The target is the CCA-adding enzyme C-terminal domain-containing protein from Geomicrobium sp. JCM 19038, possibly just one domain of it.

Target sequence: MPTDVELFYEGLVNHLTAENVHRAMTAQGRSRHKELVKRFNQLPIQSLRDLAITPTQMIKELHVKPGPWIQRLLHTLAVFVINKEIVNDKKLLLHKARELYDETSIT

Starting antibody Fv, numbered sequentially along each chain: VH: EVQLVESGGGLVQPDGSLRLSCAVSGYSSVSDIYLNWIRQTPGKGLEWVASVNPQGETYYNPSVKGRITISRDGSKNTFYLQMNSLRAEDTAVYYCAKSILYYGDLAFDVWGQGTLVTVSS VL: DIQLTQSPSSLSASVGDRVTITCRASKSLSLFGRNALNWYQQKPGRAPKLLIYAASRLQSGVPSRFSGSGSGTHFTLTISSLQPEDFATYYCQQDYDTPFTFGQGTKVEIK

Computed backbone of the complex, before any changes:
């Protein structure tokens, strides 16, 4: 069984596509597909758009220049939320983003 | 499956211009893609040229800034590299490649076949 | 700019050999708990192929004889038992910050 993070990245597009082919082949595949869809829908978020913060808000609130690190930070916050280590809340996510950014050597 | 196909390479005179294209299939939106251009010469190896992220922000190698522009057209699922004021050192095979984006990692996981740009002397 | 230096620049090996290639970065590549260092294989006339990302994560479809390790500034790519199709040039590459940069390459040749 995949982890919740694996399910998030592989699940909606890749798992549903692979599970649809697998489902056509076996009854066990149909049961597994239902289970994975249920788990995916129970994740705290199903896409990066579901995060309570945006890249624009991070840049504005952190007072930093845009860079390739934005993608990494956004996904890092998503993983914390998916693993239920942080609630999907703007203030908590901005606090965590500041903490993570301050640990780096970026500019 | 995601596929990238470059086109637009060829022979161009110094100070000339050329536009490379990178057609994307297997994705529904260019807004989901972090697209990169990388070039390679036999003597100088691999050099990252430019990127455009899913939000549309662009990044350039200082070696090409001001002469090269990356852009995208979502209606055609295509990315472009506009190259102006071309010089002999711009002669290379140009690849487009997408970033993996798993965990926000930017490793180039899918590459096109490459297109040759030759700036004649 | 972050410089990546590979060692060795070339090597000769036989099928079945264990091969280790190193990559040193001019600054730490640790970012948000991940190492921003990737490995590619390239054969003549072809595009590079991703083998390892985030220092140690095996790309889908890549044989398990390839592995990556290391952190900070020191990284290794290991091929546990060299196969005929593994004779190629190998590059490390950092995605920590722009400009993204590549190592100079390591050519693996048949002995």
């Amino acid at each position: 069984m995949p982890t919740d993070v694996e399910l998030f990245y592989e699940g909606l597009v890749n798992h549903l596509t692979a599970e649809n082919v697998h489902r056509a082949m076996t009854a066990q595949g149909r049961s597994r597909h239902k289970e994975l869809v249920k788990r995916f829908n129970q994740l705290p978020i199903q896409s990066l758009r579901d995060l309570a913060i945006t890249p624009t808000q991070m840049i504005k609130e952190l007072h930093v220049k845009p860079g390739p690190w934005i993608q990494r930070l956004l996904h890092t916050l998503a993983v914390f939320v998916i693993n239920k280590e942080i609630v999907n809340d703007k203030k908590l996510l901005l606090h965590k983003a500041r903490e993570l950014y301050d640990e780096t050597s970026i500019t | 499956e995601v596929q990238l196909v470059e086109s637009g390479g060829g022979l161009v005179q110094p100070d000339g211009s050329l536009r490379l294209s990178c057609a994307v299939s297997g994705y529904s939106s260019v807004s989901d893609i972090y697209l990169n251009w990388i070039r390679q010469t036999p003597g100088k190896g691999l050099e990252w040229v430019a990127s455009v992220n899913p939000q549309g922000e662009t990044y350039y190698n200082p070696s090409v800034k001001g002469r090269i522009t990356i852009s995208r057209d979502g209606s055609k699922n295509t990315f472009y590299l506009q190259m102006n004021s071309l010089r002999a050192e711009d002669t290379a095979v140009y690849y487009c490649a997408k970033s993996i984006l798993y965990y926000g990692d930017l490793a180039f996981d899918v590459w096109g076949q490459g297109t040759l740009v030759t700036v004649s002397s | 700019d972050i410089q990546l230096t590979q060692s060795p620049s070339s090597l000769s090996a036989s099928v079945g050999d264990r091969v280790t290639i190193t990559c040193r970065a001019s600054k730490s590549l640790s970012l948000f708990g991940r190492n921003a260092l990737n490995w590619y294989q390239q054969k003549p006339g072809r595009a590079p192929k991703l083998l390892i990302y985030a220092a140690s994560r095996l790309q889908s479809g890549v044989p398990s004889r390839f592995s990556g390790s290391g952190s900070g500034t020191h990284f290794t790519l290991t091929i546990s038992s060299l196969q005929p199709e593994d004779f190629a040039t190998y590059y490390c590459q950092q995605d920590y910050d722009t400009p993204f940069t590549f190592g100079q390459g390591t050519k693996v040749e048949i002995k």

Nothing here is measured in a lab: every structure is computed, and every effect is judged from a predicted interface.

## Step 1: heavy 103

What does heavy Y103->F do in CDR-H3?

Result: The prediction is essentially unchanged. Like tyrosine, phenylalanine rests against target V5, Y9 and V79 and hydrogen-bonds to Y9 through its backbone, so the hydroxyl appears dispensable. The starting design remains the template, the best design so far.

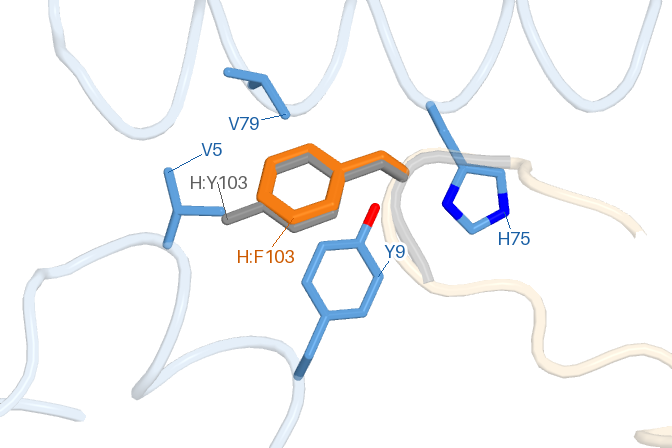
Heavy Y103->F near target V5, Y9, H75 and V79, with the old side chain gray, the new one orange and target residues blue. These views use one predicted model apiece and draw its polar contacts as dashes; only those that persist from model to model count as bonds in the text.

## Step 2: heavy 104 and light 97

How does heavy G104->S + light D97->N fare?

Result: The pair comes out far behind in the prediction and is dropped. Heavy G104 only grazes the target, whereas serine presses on target R72 and forms a backbone hydrogen bond to it. Light 97 loses its faint contact with target P68. The antibody shifts, pulling heavy Y34 off target Q71 and heavy Q55 off target P55. Crowding in CDR-H3 is plausible, but either mutation could be responsible.

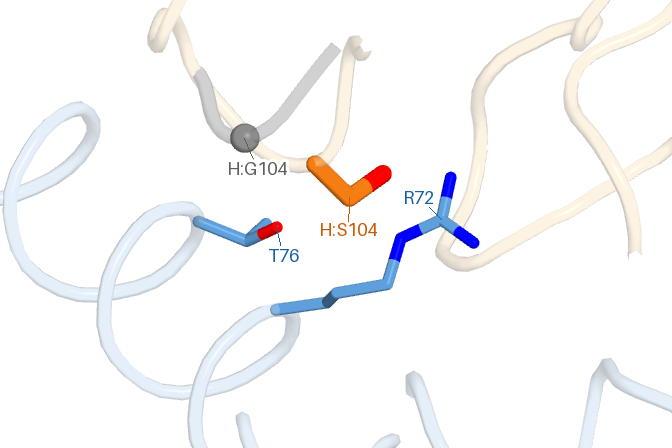
Heavy G104->S near target R72 and T76, with the old binder laid onto the new pose.

## Step 3: heavy 103

What if heavy Y103->E puts an acid in CDR-H3?

Result: The modelled interaction gets stronger, and this becomes the template. Glutamate keeps the contacts with target V5, Y9 and V79 and the backbone bond, so a ring seems unnecessary. Further away, light K27 and Y96 gain hydrogen bonds to target S105, and light R34 no longer sits close to the like-charged target R72. The benefit may be indirect, since the local contacts do not explain it.

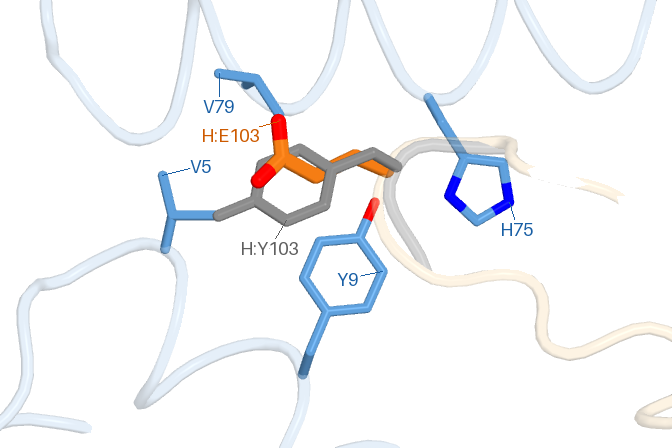
Heavy Y103->E beside target V5, Y9, H75 and V79.

## Step 4: light 95

What follows from light D95->N in CDR-L3?

Result: It ranks far lower and is discarded. The aspartate holds target R72 with a salt bridge and a backbone hydrogen bond. Asparagine has nearly the same shape but no charge, and the model can no longer place the antibody reliably. This suggests that the charge pairing helps anchor the complex.

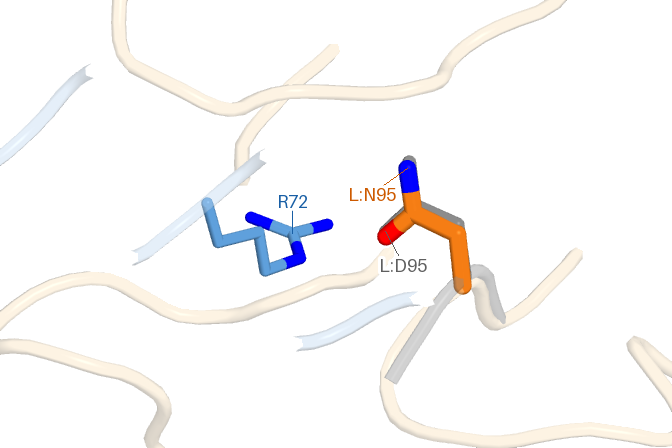
Light D95->N near target R72, with the variant laid onto the earlier design's pose.

## Step 5: heavy 106 and light 96

How does heavy L106->F + light Y96->N compare with the template?

Result: The modelled interaction gets much weaker, so the template stays. Heavy 106, in CDR-H3, moves from target P68 to Q71 and R72. In CDR-L3, the shorter asparagine gives up tyrosine's hydrogen bond to target S105 and its contact with I106. Heavy Y34 and Q55 also lose their packing on the target. The two mutations' effects cannot be separated here.

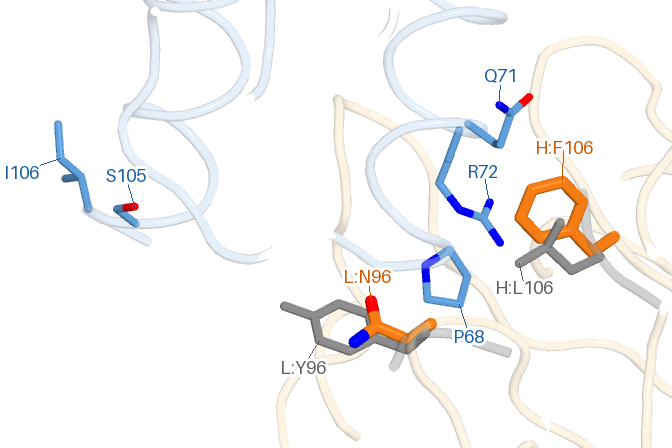
Heavy L106->F + light Y96->N among target P68, Q71, R72, S105 and I106.

## Step 6: heavy 31 and 103

What happens with heavy S31->I + heavy E103->K?

Result: The pair ranks about level with the template and is not adopted. Heavy 31, in CDR-H1, only brushes target R49 either way. Lysine keeps target V5 and the backbone bond to Y9 but no longer packs against Y9 or V79. Unless the mutations offset each other, heavy 103 seems to tolerate either charge.

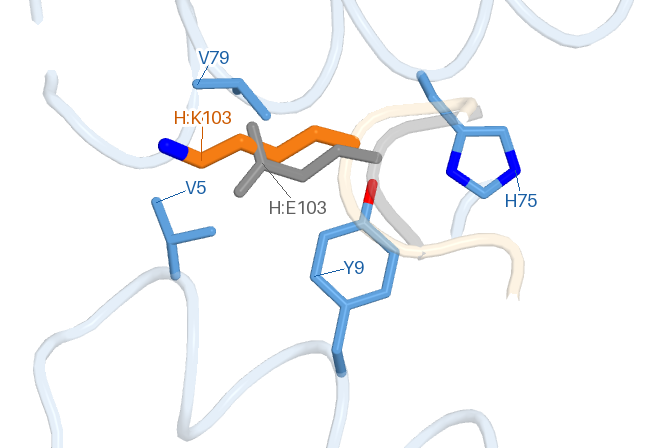
Heavy E103->K beside target V5, Y9, H75 and V79.

## Step 7: heavy 105

What is the effect of heavy D105->G in CDR-H3?

Result: It is predicted to destabilize the complex severely and is rejected. Glycine removes the heavy chain's salt bridge to target R72, and no dependable binding arrangement emerges. The arginine appears to need an acid from each chain, though added loop flexibility may also matter.

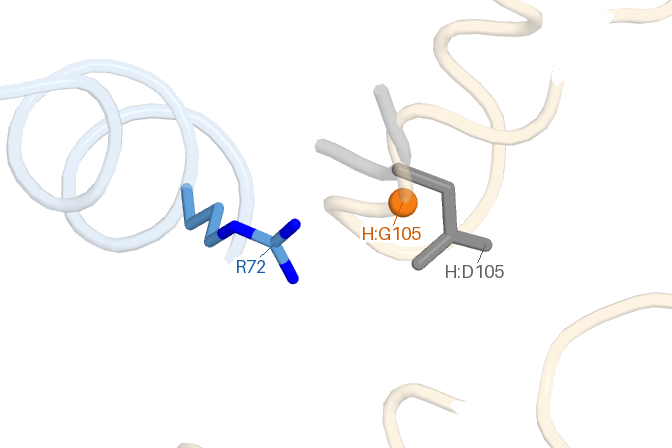
Heavy D105->G next to target R72.

## Step 8: heavy 57 and light 30

Where does heavy E57->Y + light S30->I rank?

Result: It comes out ahead in the prediction, and both mutations enter the template. In CDR-H2, glutamate hardly reaches target I59, P66 and I70, while tyrosine lies against them, a broad ring suiting this nonpolar patch. Heavy Y102 also gains a hydrogen bond to target E10. Light 30, in CDR-L1, has no lasting contact before or after. Tyrosine is therefore the likelier contributor, but it is not tested alone.

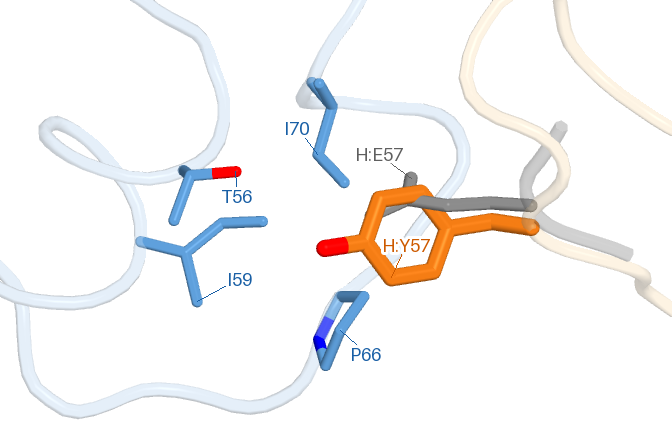
Heavy E57->Y near target T56, I59, P66 and I70.

## Step 9: heavy 104

What does heavy G104->I do to the complex?

Result: The design ranks far lower, with no trustworthy placement on the target, and is set aside. Glycine sits close to target Y9, Q71, R72 and H75 with little contact. A branched side chain probably lacks room or disturbs the turn of CDR-H3, which would also fit the serine in step 2.

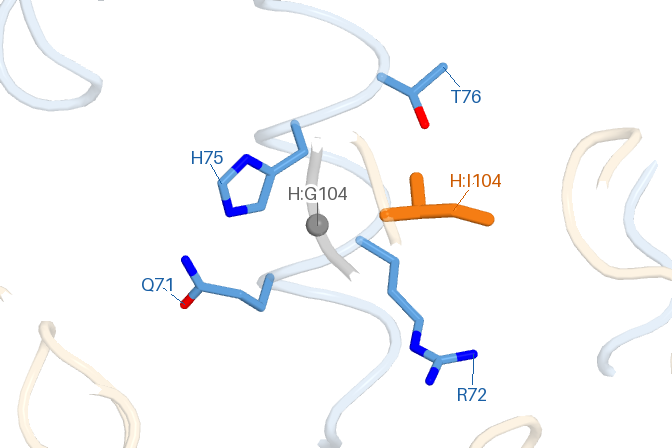
Heavy G104->I among target Q71, R72, H75 and T76.

## Step 10: heavy 101 and light 97

How does the model respond to heavy L101->S + light D97->H?

Result: The pair falls far behind in the prediction and is not kept. Leucine in CDR-H3 leans on target Q71, whereas the small, polar serine only skims target Y9. Histidine in CDR-L3 loses the aspartate's slight contact with target P68. Lost packing may matter, but light D97 is also replaced in step 2, so it could have a role that its contacts do not reveal.

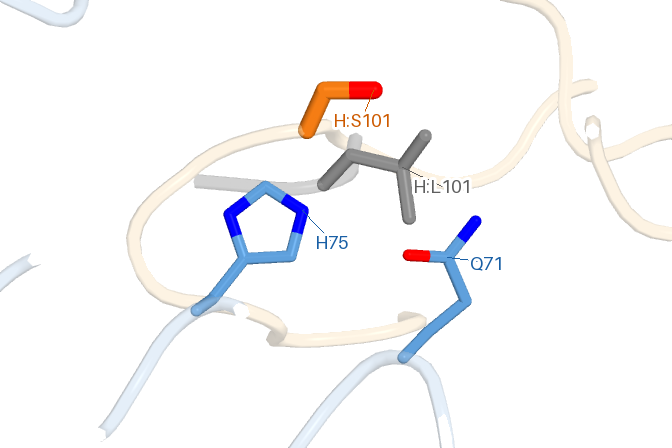
Heavy L101->S near target Q71 and H75.

## Step 11: heavy 53

What comes of heavy N53->D in CDR-H2?

Result: The mutation is predicted to stabilize the complex and joins the template. Asparagine makes only glancing contact with target Q71, and aspartate does the same with I70 and Q71. New packing appears elsewhere: heavy Y59 on target P66, heavy L106 on target Q71 and light F32 on target Y101. With no salt bridge to explain the gain, a subtle reseating of the loops is one possibility.

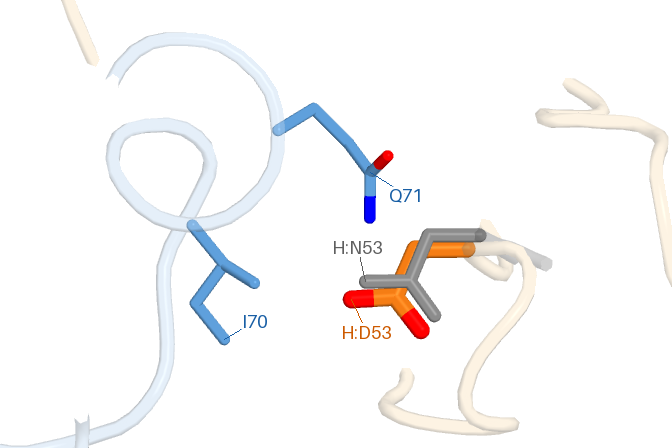
Heavy N53->D beside target I70 and Q71.

## Step 12: heavy 59

How does heavy Y59->F, in CDR-H2, affect the ranking?

Result: The design ranks about the same, and the template keeps tyrosine. Removing the hydroxyl ends a hydrogen bond to the backbone of target G67, and the ring slides from target P66 and G67 to G67 and P68. Heavy Q55 also loses its bond to target Q71. Ring packing seems sufficient at this position.

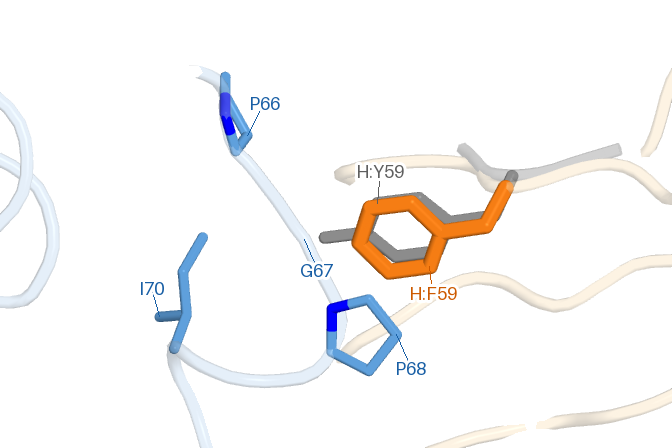
Heavy Y59->F along target P66, G67, P68 and I70.

## Step 13: heavy 106

What does heavy L106->F do by itself?

Result: The modelled interaction gets weaker, so leucine stays. Phenylalanine retains target P68 and Q71 and adds R72, but heavy Q55 and L101 lose their hold on target Q71, and heavy Y59 moves from target P66 to P68. The larger ring probably displaces its neighbours, so touching more of the target need not help.

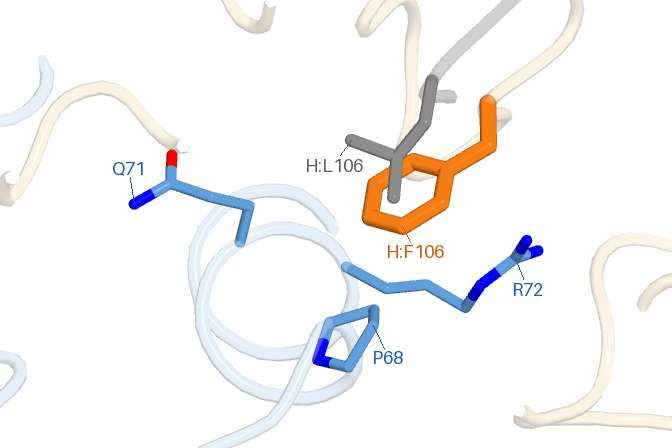
Heavy L106->F against target P68, Q71 and R72.

## Step 14: heavy 101 and 106

What about heavy L101->T + heavy L106->P, both in CDR-H3?

Result: This pair ranks lower and is left behind. Threonine lets go of target Q71 and only grazes Y9, V13 and H75. Proline trades target P68 and Q71 for R72, and heavy Q55 again loses its bond to target Q71. Shorter side chains may leave that glutamine poorly covered, and proline may constrain the loop, but neither mutation is isolated.

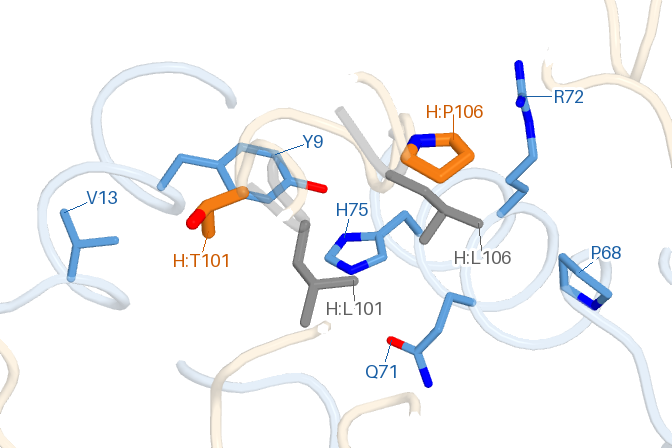
Heavy L101->T + heavy L106->P among target Y9, V13, P68, Q71, R72 and H75.

## Step 15: light 100

How does light F100->V fare in CDR-L3?

Result: It comes out behind in the prediction, and phenylalanine is retained. The ring rests on target P68, a favourable pairing of aromatic and proline, while valine appears too short to keep contact. Light D95 also loses its backbone bond to target R72, and light F32 leaves target T76.

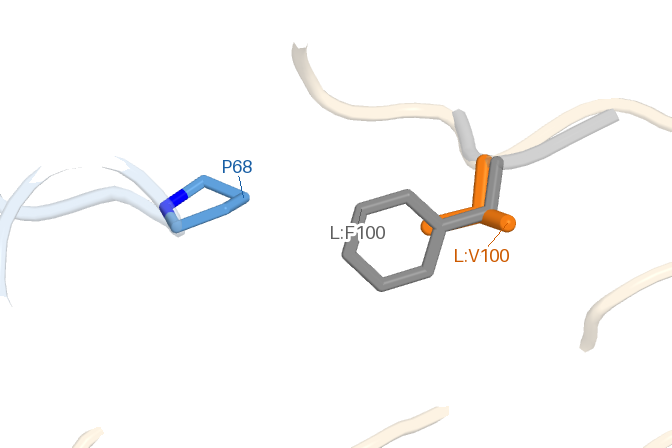
Light F100->V near target P68.

## Step 16: light 95

What happens when light D95->W brings in a large ring?

Result: The mutation is predicted to destabilize the complex and is not adopted. Tryptophan lies against target P68 and R72, but the salt bridge and backbone bond disappear, and light R34 again sits near the like-charged target R72. Packing may partly make up for the missing acid, which would explain a milder loss than with asparagine in step 4.

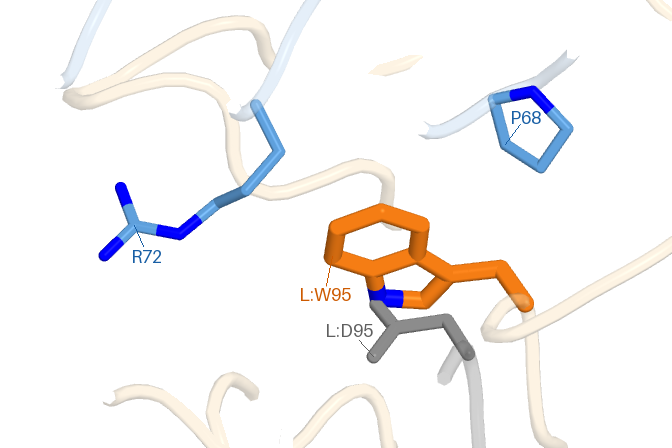
Light D95->W beside target P68 and R72.

## The final design

The best design is the template from step 11, carrying heavy N53->D + heavy E57->Y + heavy Y103->E + light S30->I. It ranks far higher than the start, and its predicted interface is confident.

Final sequence: VH: EVQLVESGGGLVQPDGSLRLSCAVSGYSSVSDIYLNWIRQTPGKGLEWVASVDPQGYTYYNPSVKGRITISRDGSKNTFYLQMNSLRAEDTAVYYCAKSILYEGDLAFDVWGQGTLVTVSS VL: DIQLTQSPSSLSASVGDRVTITCRASKSLILFGRNALNWYQQKPGRAPKLLIYAASRLQSGVPSRFSGSGSGTHFTLTISSLQPEDFATYYCQQDYDTPFTFGQGTKVEIK

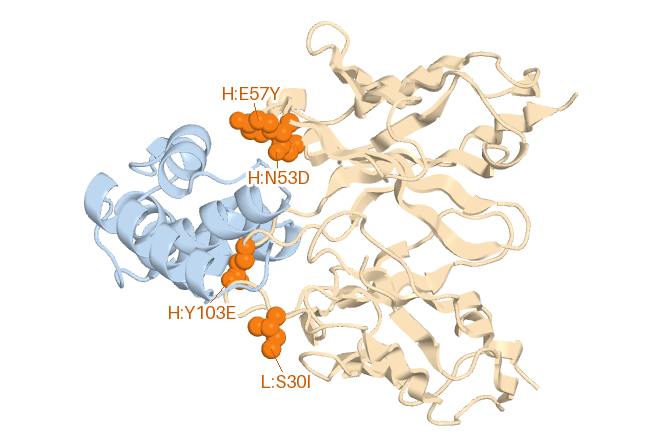
The whole final complex, with the target pale blue, the binder pale orange and side chains that differ from the start as orange spheres.

## What this target wants

The predictions favor a binder centred on the target helix bearing P68, Q71 and R72. Target R72 calls for acids at heavy 105 and light 95, with glycine alongside at heavy 104. Leucines at heavy 101 and 106 suit target Q71, and a ring at light 100 suits target P68.

In CDR-H2, the predictions favor aspartate at heavy 53, either tested ring at heavy 59 and probably tyrosine at heavy 57, over target I59, P66 and I70. Heavy 103 is permissive, with glutamate ahead of tyrosine. Light L31 and F32 cover target R72 and nearby nonpolar residues in the model, though neither is varied.

The predictions argue against removing either acid at target R72, adding a side chain at heavy 104, enlarging heavy 106 or shrinking light 100. Shortening heavy L101 and replacing light Y96 or D97 also look risky, although that evidence comes only from paired mutations.